# Fitting a nanobody to a charged helical surface

A helical surface rich in glutamate, aspartate and lysine poses a chemical problem: a binder must cover the nonpolar patches between those charges without stripping them of water and leaving them unpaired. The target here is a coiled coil domain-containing protein from a Gammaproteobacteria bacterium, and the binder is a 126-residue nanobody. Every structure and outcome below is a model's prediction, and none is a laboratory measurement.

Target sequence: MSDDKTTLEELIEALSRERDELRVQLQLAKQEMRDKWEPLEDKWGSVESRMRSLGDVTSDAGKEVLAASKVLLDEIGDAYKDIWKEIRRS

Starting nanobody: EVQLVESGGGLVQPGGSLRLSCAASGRTFSLISMAWFRQAPGQEREFVAGINSDGSSTLYADSVRGRFTNSRDNSKNTLYLQMNSLRAEDTAVYYCAALDVIFIILLRKEDKIDYWGQGTLVTVSS

This is the structural model for those sequences.
Amino acid sequence: MSDDKTTLEELIEALSRERDELRVQLQLAKQEMRDKWEPLEDKWGSVESRMRSLGDVTSDAGKEVLAASKVLLDEIGDAYKDIWKEIRRS
Amino acid sequence: EVQLVESGGGLVQPGGSLRLSCAASGRTFSLISMAWFRQAPGQEREFVAGINSDGSSTLYADSVRGRFTNSRDNSKNTLYLQMNSLRAEDTAVYYCAALDVIFIILLRKEDKIDYWGQGTLVTVSS
């Protein structure tokens, strides 16, 4: 695996820790927050699927998969921030 | 409401080392994630390193991985960047940055940062 895949794996690990931390906070949150959570688990499935099918990370196709995966991670991160701040407000 | 003050910048030869500090005030430091960015002349500001609120997770730009170490001391409300094996391309103004969440992933996005320091200049030159 190239440096690009290694970097993506670091982002996945970091975001997975954020997921675990936020899941603990969700135990006490309103059902509305848990409903916002469920679609994000689908996005994790998409990231996992892309990683399983990832071939040569230096190819044009491999670079496109890496870029799309980083976009998904950013989207999840944005949503986690929004959920966190909403939990902190209540 | 968070104020960030960087220090430790200076002139250093290639291959040398430098340690930057960022003192934070205004909010509970242990609930804030932090990062270093840098901006070289004529370039956009770029992410260097990030660390989550309790220091258990770090991220690095590919260009500095293995040479720079990001750390924090929450008892002193201080963020550190240990820079080793410095190169000419590391010459930049280094900025301390903070995001008002405990999470690390968005620290890489300049437009998501809540608070900025004023910067400290690092010059790597023979």
């Amino acid at each position: 695996m190239s440096d690009d895949k290694t970097t993506l794996e670091e982002l996945i690990e970091a975001l997975s820790r954020e997921r675990d931390e936020l899941r603990v906070q969700l135990q006490l949150a309103k059902q509305e927050m848990r409903d916002k959570w469920e679609p994000l688990e689908d996005k994790w499935g998409s990231v996992e699927s892309r990683m399983r099918s990832l071939g040569d990370v230096t190819s044009d196709a491999g670079k496109e998969v890496l870029a799309a995966s980083k976009v998904l991670l950013d989207e999840i991160g944005d949503a986690y921030k929004d959920i966190w701040k909403e939990i902190r407000r209540s | 409401e968070v104020q960030l003050v960087e220090s430790g910048g200076g002139l250093v030869q290639p291959g040398g080392s430098l340690r930057l500090s960022c003192a934070a005030s205004g909010r509970t430091f242990s609930l804030i994630s932090m990062a270093w960015f840098r901006q070289a002349p004529g370039q956009e500001r770029e992410f260097v390193a990030g660390i989550n609120s309790d220091g258990s997770s770090t991220l690095y730009a590919d260009s500095v991985r293995g040479r720079f170490t990001n750390s924090r001391d929450n008892s002193k409300n201080t963020l550190y960047l240990q820079m080793n094996s410095l190169r000419a391309e590391d010459t930049a103004v280094y900025y301390c940055a903070a995001l008002d969440v405990i999470f690390i992933i968005l620290l890489r996005k300049e437009d998501k940062i809540d608070y900025w320091g004023q910067g400290t200049l690092v010059t790597v030159s023979s």

Numbering runs sequentially along each chain and follows no antibody scheme. In the starting model, the binder's CDR3 loop lies across two helical stretches of the target, one bearing Leu11, Leu15 and Glu18, the other Asp74, Lys81 and Trp84. CDR2 and nearby framework residues reach target Thr7, Glu10 and Leu11. Each mutant is made from the incumbent, the best design so far, and compared with it.

## 1. p.Ile104Leu

The CDR3 substitution p.Ile104Leu is predicted to be tolerated, and the incumbent stays. Both residues hydrogen-bond to target Glu18 through their backbone, so moving a branch in the side chain plausibly matters little here.

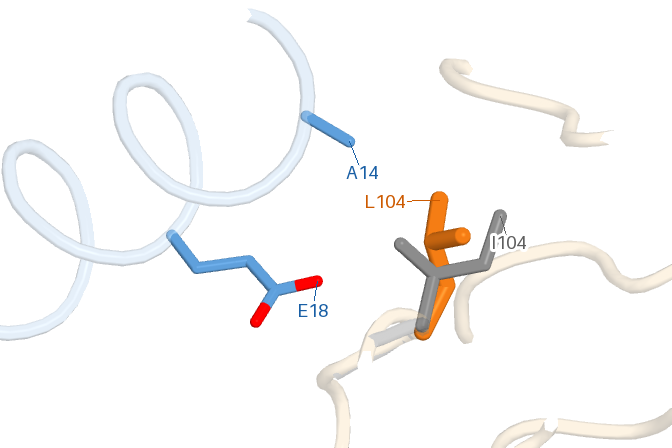
Close-up of p.Ile104Leu near Ala14 and Glu18, with the old side chain gray, the new one orange and target residues blue. Each close-up shows one of several predicted models, with close polar atoms joined by dashes; only those that persist from model to model count as bonds in the text.

## 2. p.Val101Tyr

This CDR3 mutant, p.Val101Tyr, is predicted to improve binding and becomes the incumbent. Valine rests against target Lys81, Trp84 and Lys85. Tyrosine keeps Lys81 and Trp84, exchanges Lys85 for Tyr80 and hydrogen-bonds to the Lys81 backbone. A ring with a polar tip seems to suit this patch of aromatic and lysine side chains.

Other contacts adjust too. Binder Arg108 gains a salt bridge to target Asp4, while binder Ile102 leaves target Glu21 and binder Phe103 leaves target Tyr80 and Trp84.

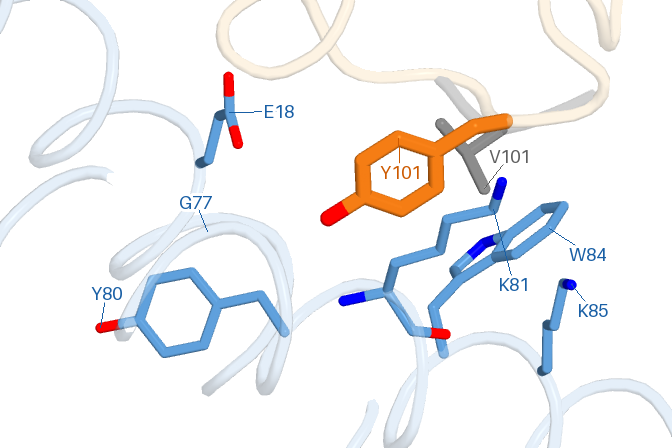
Position 101 in p.Val101Tyr, with target Tyr80, Lys81, Trp84 and Lys85.

## 3. p.Tyr101Arg

At the same position, p.Tyr101Arg is predicted to be severely damaging, so tyrosine stays. The model cannot place the mutant reliably. Arginine removes the ring that lies against target Tyr80 and Trp84 and brings positive charge toward Lys81 and Lys85, and either change could be responsible.

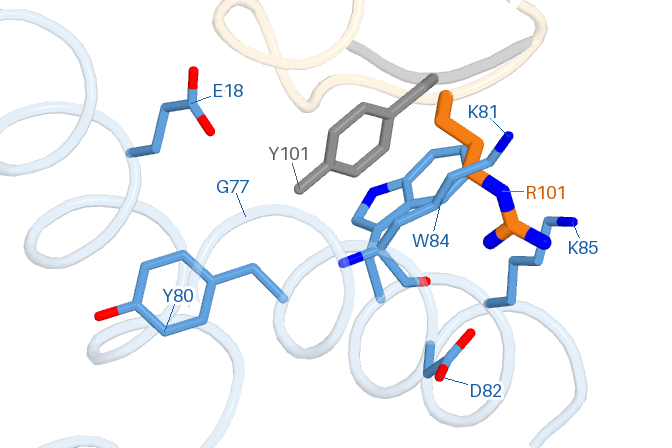
The p.Tyr101Arg mutant laid onto the earlier pose, near target Tyr80, Lys81, Trp84 and Lys85.

## 4. p.Leu59Tyr

In CDR2, p.Leu59Tyr is predicted to impair binding greatly and is dropped. The incumbent's leucine touches target Thr6, whereas the mutant has no dependable binding arrangement. The larger ring may not fit at this edge, although so modest an original contact hardly explains the size of the loss.

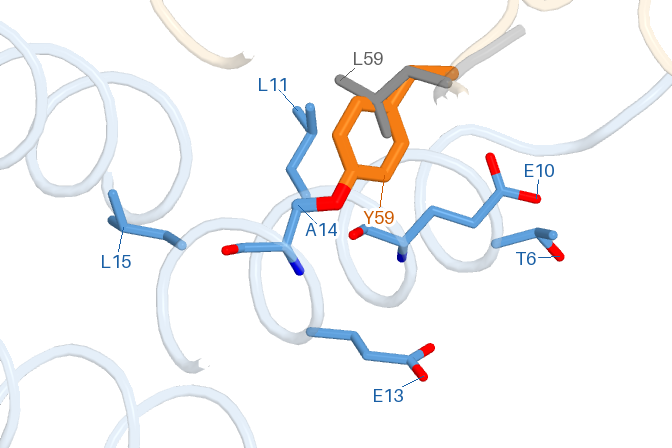
The p.Leu59Tyr substitution beside target Thr6, Glu10 and Leu11.

## 5. p.Leu106Asn

The prediction for p.Leu106Asn, in CDR3, is a destabilized complex, and leucine is retained. Leucine covers target Gly77, Asp78 and Lys81, which asparagine only grazes. Glycine leaves an open spot on a helix, and a nonpolar side chain probably fills it better than a polar amide does.

The mutant gains a salt bridge from binder Lys109 to target Asp78 and a backbone hydrogen bond from binder Asp100 to target Lys85. These apparently do not offset the weaker packing and the loss of binder Arg108's bridge to target Asp4.

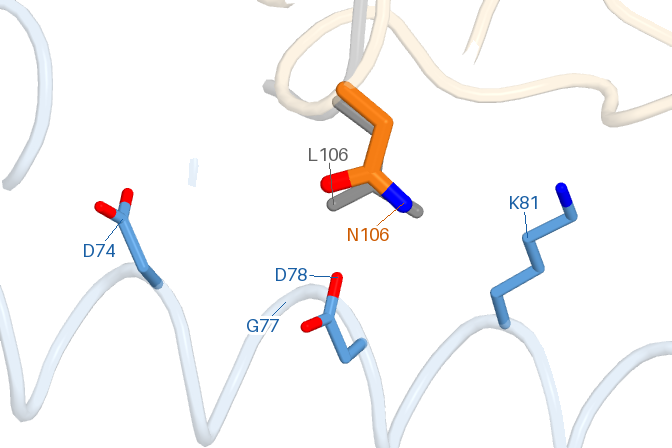
The p.Leu106Asn substitution against target Gly77, Asp78 and Lys81.

## 6. p.Phe103Met

A large loss of binding is predicted for the CDR3 mutant p.Phe103Met, which is set aside. Phenylalanine lies over target Glu18, Glu21 and Leu22; with methionine, the model finds no convincing complex. Both are hydrophobic, which suggests that the ring's flat, rigid shape matters.

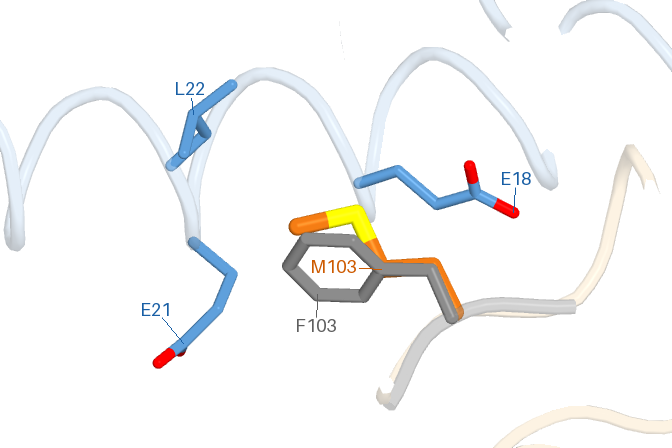
Position 103 in p.Phe103Met, with target Glu18, Glu21 and Leu22.

## 7. p.Leu99Lys

Near the start of CDR3, p.Leu99Lys is predicted to be highly damaging, and the incumbent stands. Leucine only brushes target Lys81, yet the mutant cannot be positioned with confidence. Lost contact is an unlikely explanation. Repulsion between the lysines, or a disturbance of the loop's base, is more plausible.

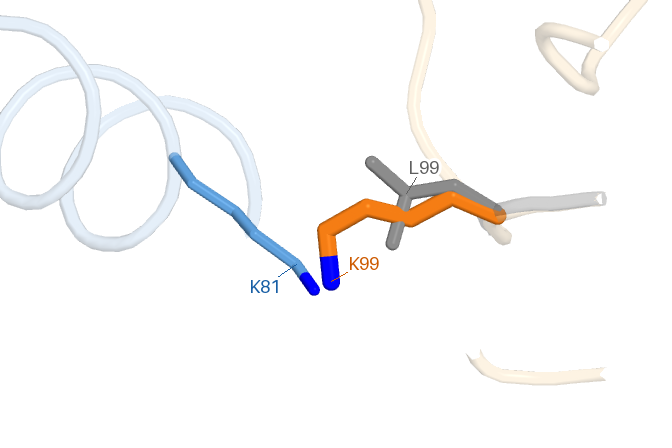
The p.Leu99Lys mutant superimposed on the earlier pose, beside target Lys81.

## 8. p.Leu59Lys

Back in CDR2, p.Leu59Lys is predicted to destabilize the complex severely and is not kept. Leucine's contact with target Thr6 gives way to an uncertain placement of the binder, even though target Glu10 might seem a partner for lysine. Taken with the tyrosine mutant, this hints at a need for a compact nonpolar residue, for reasons the contacts do not show.

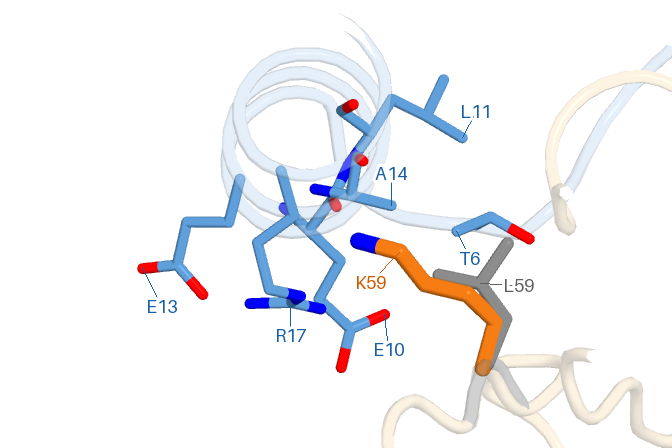
The p.Leu59Lys mutant laid onto the earlier pose, near target Thr6, Glu10 and Glu13.

## 9. p.Ile105Arg

The CDR3 substitution p.Ile105Arg is predicted to impair binding, leaving the incumbent in place. Isoleucine sits against target Leu11, Leu15 and Glu18, and its backbone hydrogen-bonds to Glu18. Arginine forms a salt bridge with Glu18 and a hydrogen bond to the Gly77 backbone, but gives up Leu11 and the bond from its own backbone.

The whole binder shifts. Its Tyr101 trades the bond to target Lys81 for one to Glu18, its Arg65 loses target Glu10, and its Asp114 pairs with target Lys85. The new ion pairs seem poor compensation for putting a charge into a leucine-lined patch.

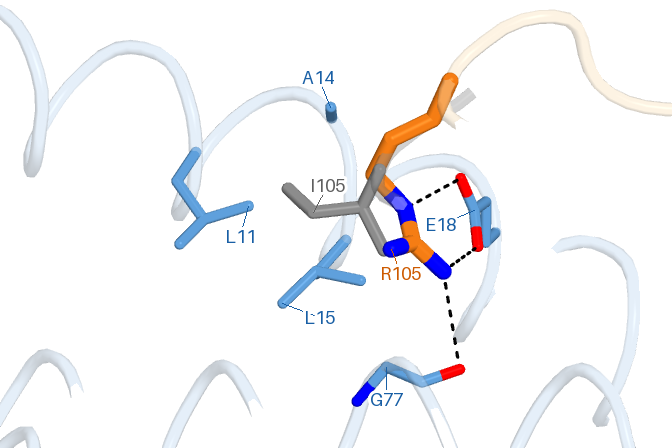
The p.Ile105Arg substitution among target Leu11, Leu15, Glu18 and Gly77.

## 10. p.Phe103Tyr

Adding a hydroxyl through p.Phe103Tyr is predicted to be advantageous, and this mutant takes over as incumbent. The ring stays on target Glu18 and Glu21, loses Leu22 and gains a hydrogen bond to Glu21. Tyrosine likely preserves the useful shape while offering the carboxylate a partner. Elsewhere, binder Leu59 gains contact with target Leu11, and binder Arg108 loses its bridge to target Asp4.

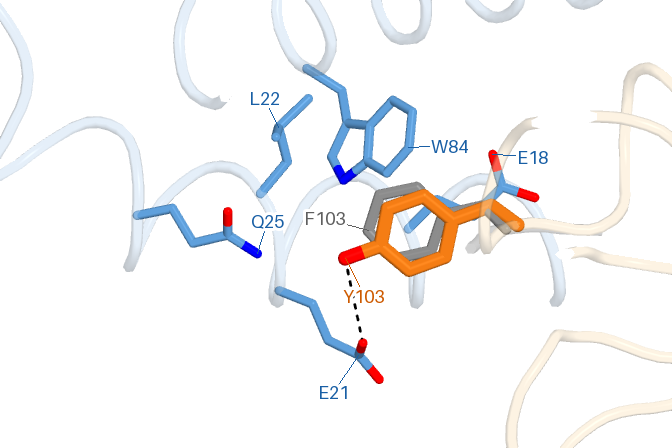
The p.Phe103Tyr substitution near target Glu18, Glu21, Leu22 and Gln25.

## 11. p.Ile104Leu

On this background, p.Ile104Leu is predicted to leave binding essentially unchanged and is not adopted. Leucine lacks the contact that isoleucine now makes with target Ala14, but the backbone hydrogen bond to Glu18 persists. The Ala14 contact appears dispensable.

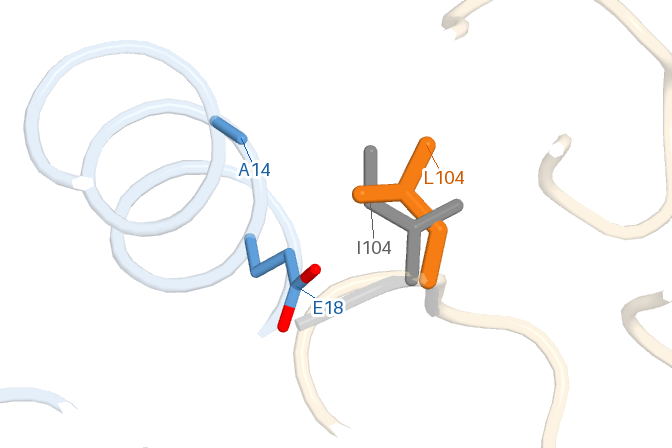
Position 104 in p.Ile104Leu, beside target Ala14 and Glu18.

## 12. p.Ile105Leu

The model treats p.Ile105Leu as tolerated, with no advantage to displace the incumbent. Leucine keeps target Leu11, Leu15 and the backbone bond to Glu18, losing only its packing against that glutamate. The two isomers seem to cover the nonpolar patch about equally well.

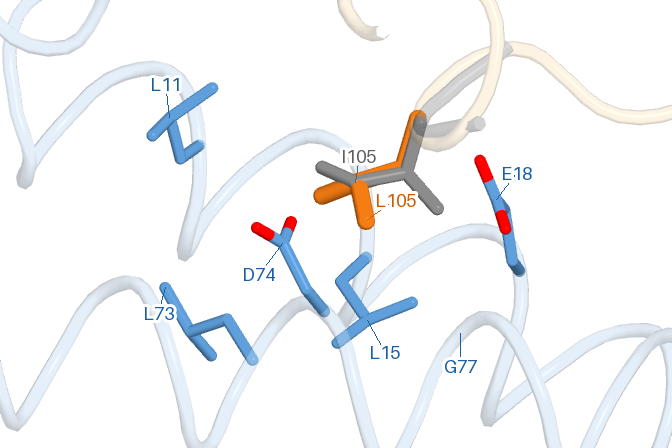
The p.Ile105Leu substitution with target Leu11, Leu15 and Glu18.

## 13. p.Tyr103Leu

Binding is predicted to suffer greatly with p.Tyr103Leu, so tyrosine remains. The ring on target Glu18 and Glu21 and the hydrogen bond to Glu21 are both removed, and no reliable complex emerges. Since phenylalanine supports a complex without that bond, the missing ring is the likelier cause.

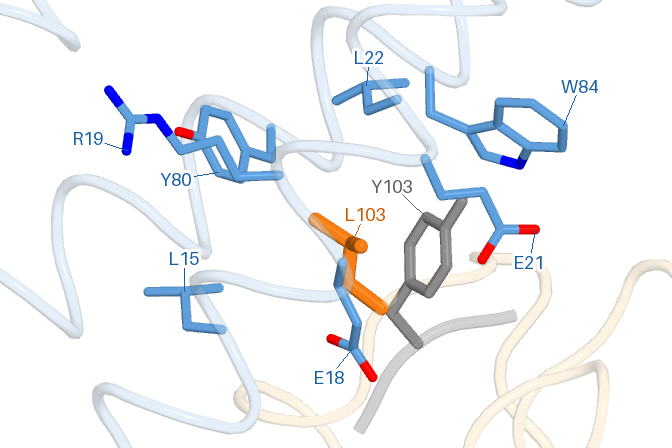
The p.Tyr103Leu substitution near target Glu18, Glu21 and Leu22.

## 14. p.Ile102Phe

The neighboring substitution p.Ile102Phe is predicted to be very damaging and is discarded. Isoleucine leans on target Trp84, whereas phenylalanine leaves the binder's position unresolved. A nearby tryptophan does not guarantee aromatic stacking: the ring may lack room, or the loop may depend on isoleucine's branched shape.

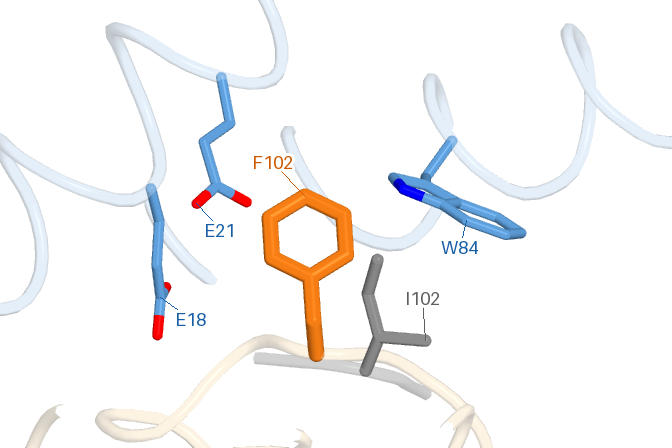
Position 102 in p.Ile102Phe, with target Glu18, Glu21 and Trp84.

## 15. p.Ile105Phe

With p.Ile105Phe, the complex is predicted to be stabilized, and the mutant becomes the incumbent. Phenylalanine retains target Leu11, Leu15 and the backbone bond to Glu18, and also reaches Leu73, Asp74 and Gly77. It thus spans both helical stretches, apparently filling space that isoleucine and leucine leave open. The gain comes despite lost packing against Glu18 and binder Leu59's departure from target Leu11.

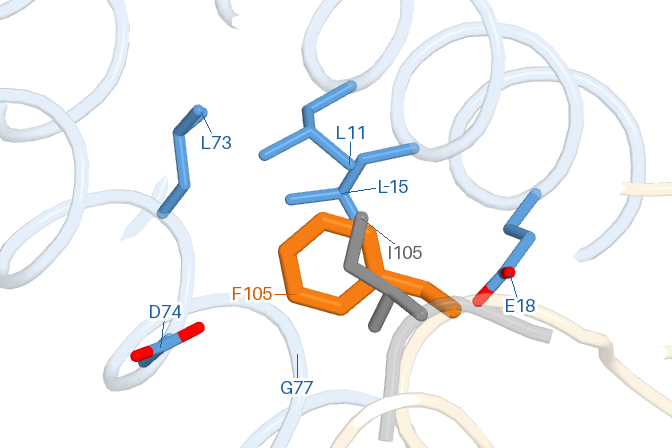
The p.Ile105Phe substitution among target Leu11, Leu15, Leu73, Asp74 and Gly77.

## 16. p.Tyr103Asn

The p.Tyr103Asn mutant is predicted to impair binding severely and goes no further. Tyrosine's contacts with target Glu18 and Glu21 are replaced by no trustworthy arrangement. Asparagine can donate hydrogen bonds but lacks the ring's reach and surface, reinforcing the inference that this position needs an aromatic residue.

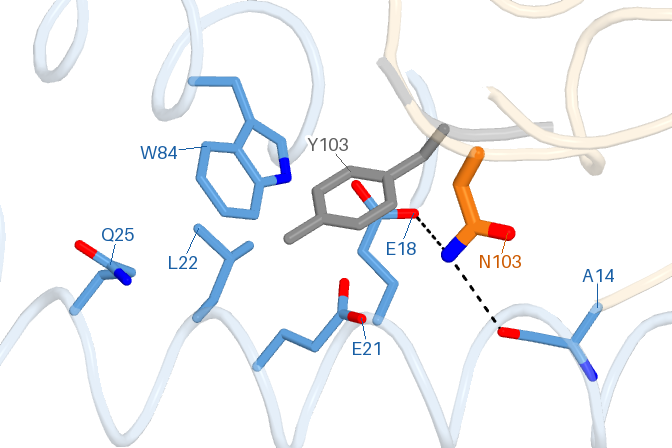
The p.Tyr103Asn substitution near target Glu18, Glu21 and Gln25.

## 17. p.Ile104Leu

Now placed beside Phe105, p.Ile104Leu is predicted to improve binding and is carried into the incumbent. Either residue makes the same backbone hydrogen bond to target Glu18, so the contacts do not explain the gain. Leucine may suit the loop better with its new neighbor, but two earlier neutral results call for caution.

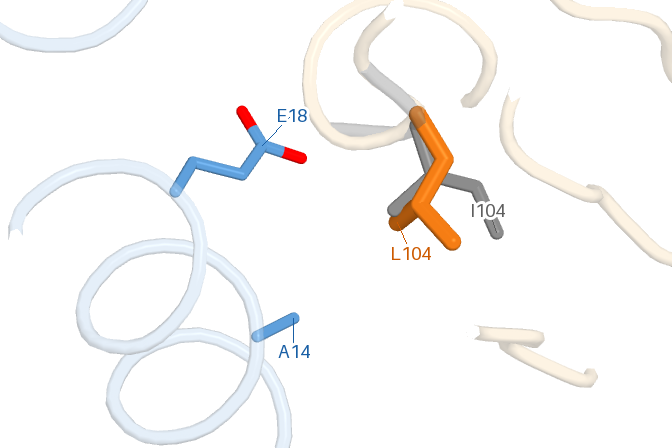
The p.Ile104Leu substitution alongside target Ala14 and Glu18.

## 18. p.Leu31Tyr

In CDR1, p.Leu31Tyr is predicted to be neutral, and the incumbent is unchanged. Both side chains merely skim target Arg88, so the larger ring seems to find little to engage at this margin.

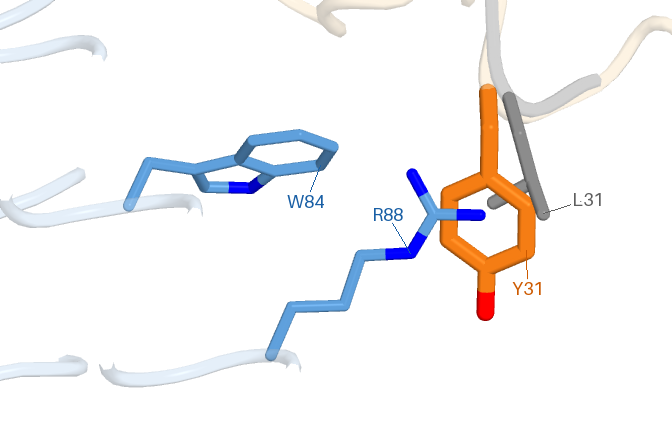
The p.Leu31Tyr substitution near target Trp84 and Arg88.

## The resulting design

The best design overall is mutant 17, which carries p.Val101Tyr/p.Phe103Tyr/p.Ile104Leu/p.Ile105Phe, all in CDR3. It is predicted to bind far better than the starting nanobody, and its interface is modelled with confidence. In this model, binder Tyr103 hydrogen-bonds to target Gln25 instead of Glu21, so its exact partner is uncertain.

Final sequence: EVQLVESGGGLVQPGGSLRLSCAASGRTFSLISMAWFRQAPGQEREFVAGINSDGSSTLYADSVRGRFTNSRDNSKNTLYLQMNSLRAEDTAVYYCAALDYIYLFLLRKEDKIDYWGQGTLVTVSS

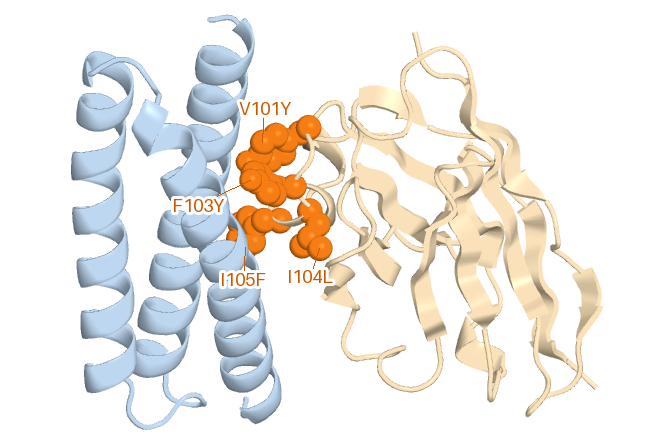
The whole final complex, with the target pale blue, the binder pale orange and side chains that differ from the start as orange spheres.

## What the predictions favor

The predictions favor aromatic residues at three binder positions. Tyrosine at 101 meets target Lys81 and Trp84. Position 103 needs a ring over target Glu18 and Glu21, preferably with a hydroxyl. Phenylalanine at 105 spans target Leu11, Leu15, Leu73 and Gly77.

Aliphatic residues are favored around them: isoleucine at 102 against target Trp84, leucine at 106 over target Gly77, and leucine at 59 and 99. Leucine at 104 is preferred only in the final background, and the backbones of 104 and 105 both bond to target Glu18.

Salt bridges surround this core in the final model, joining binder Arg65 to target Glu10, Asp100 to Lys85, Arg108 and Lys109 to Asp74, and Lys112 to Asp78. No mutant tests these binder residues directly.

The predictions argue against positive charge at 59, 99, 101 or 105, rings at 59 or 102, a nonaromatic residue at 103 and asparagine at 106. Despite the target's many charges, they favor well-fitted rings and nonpolar side chains at the center of the interface.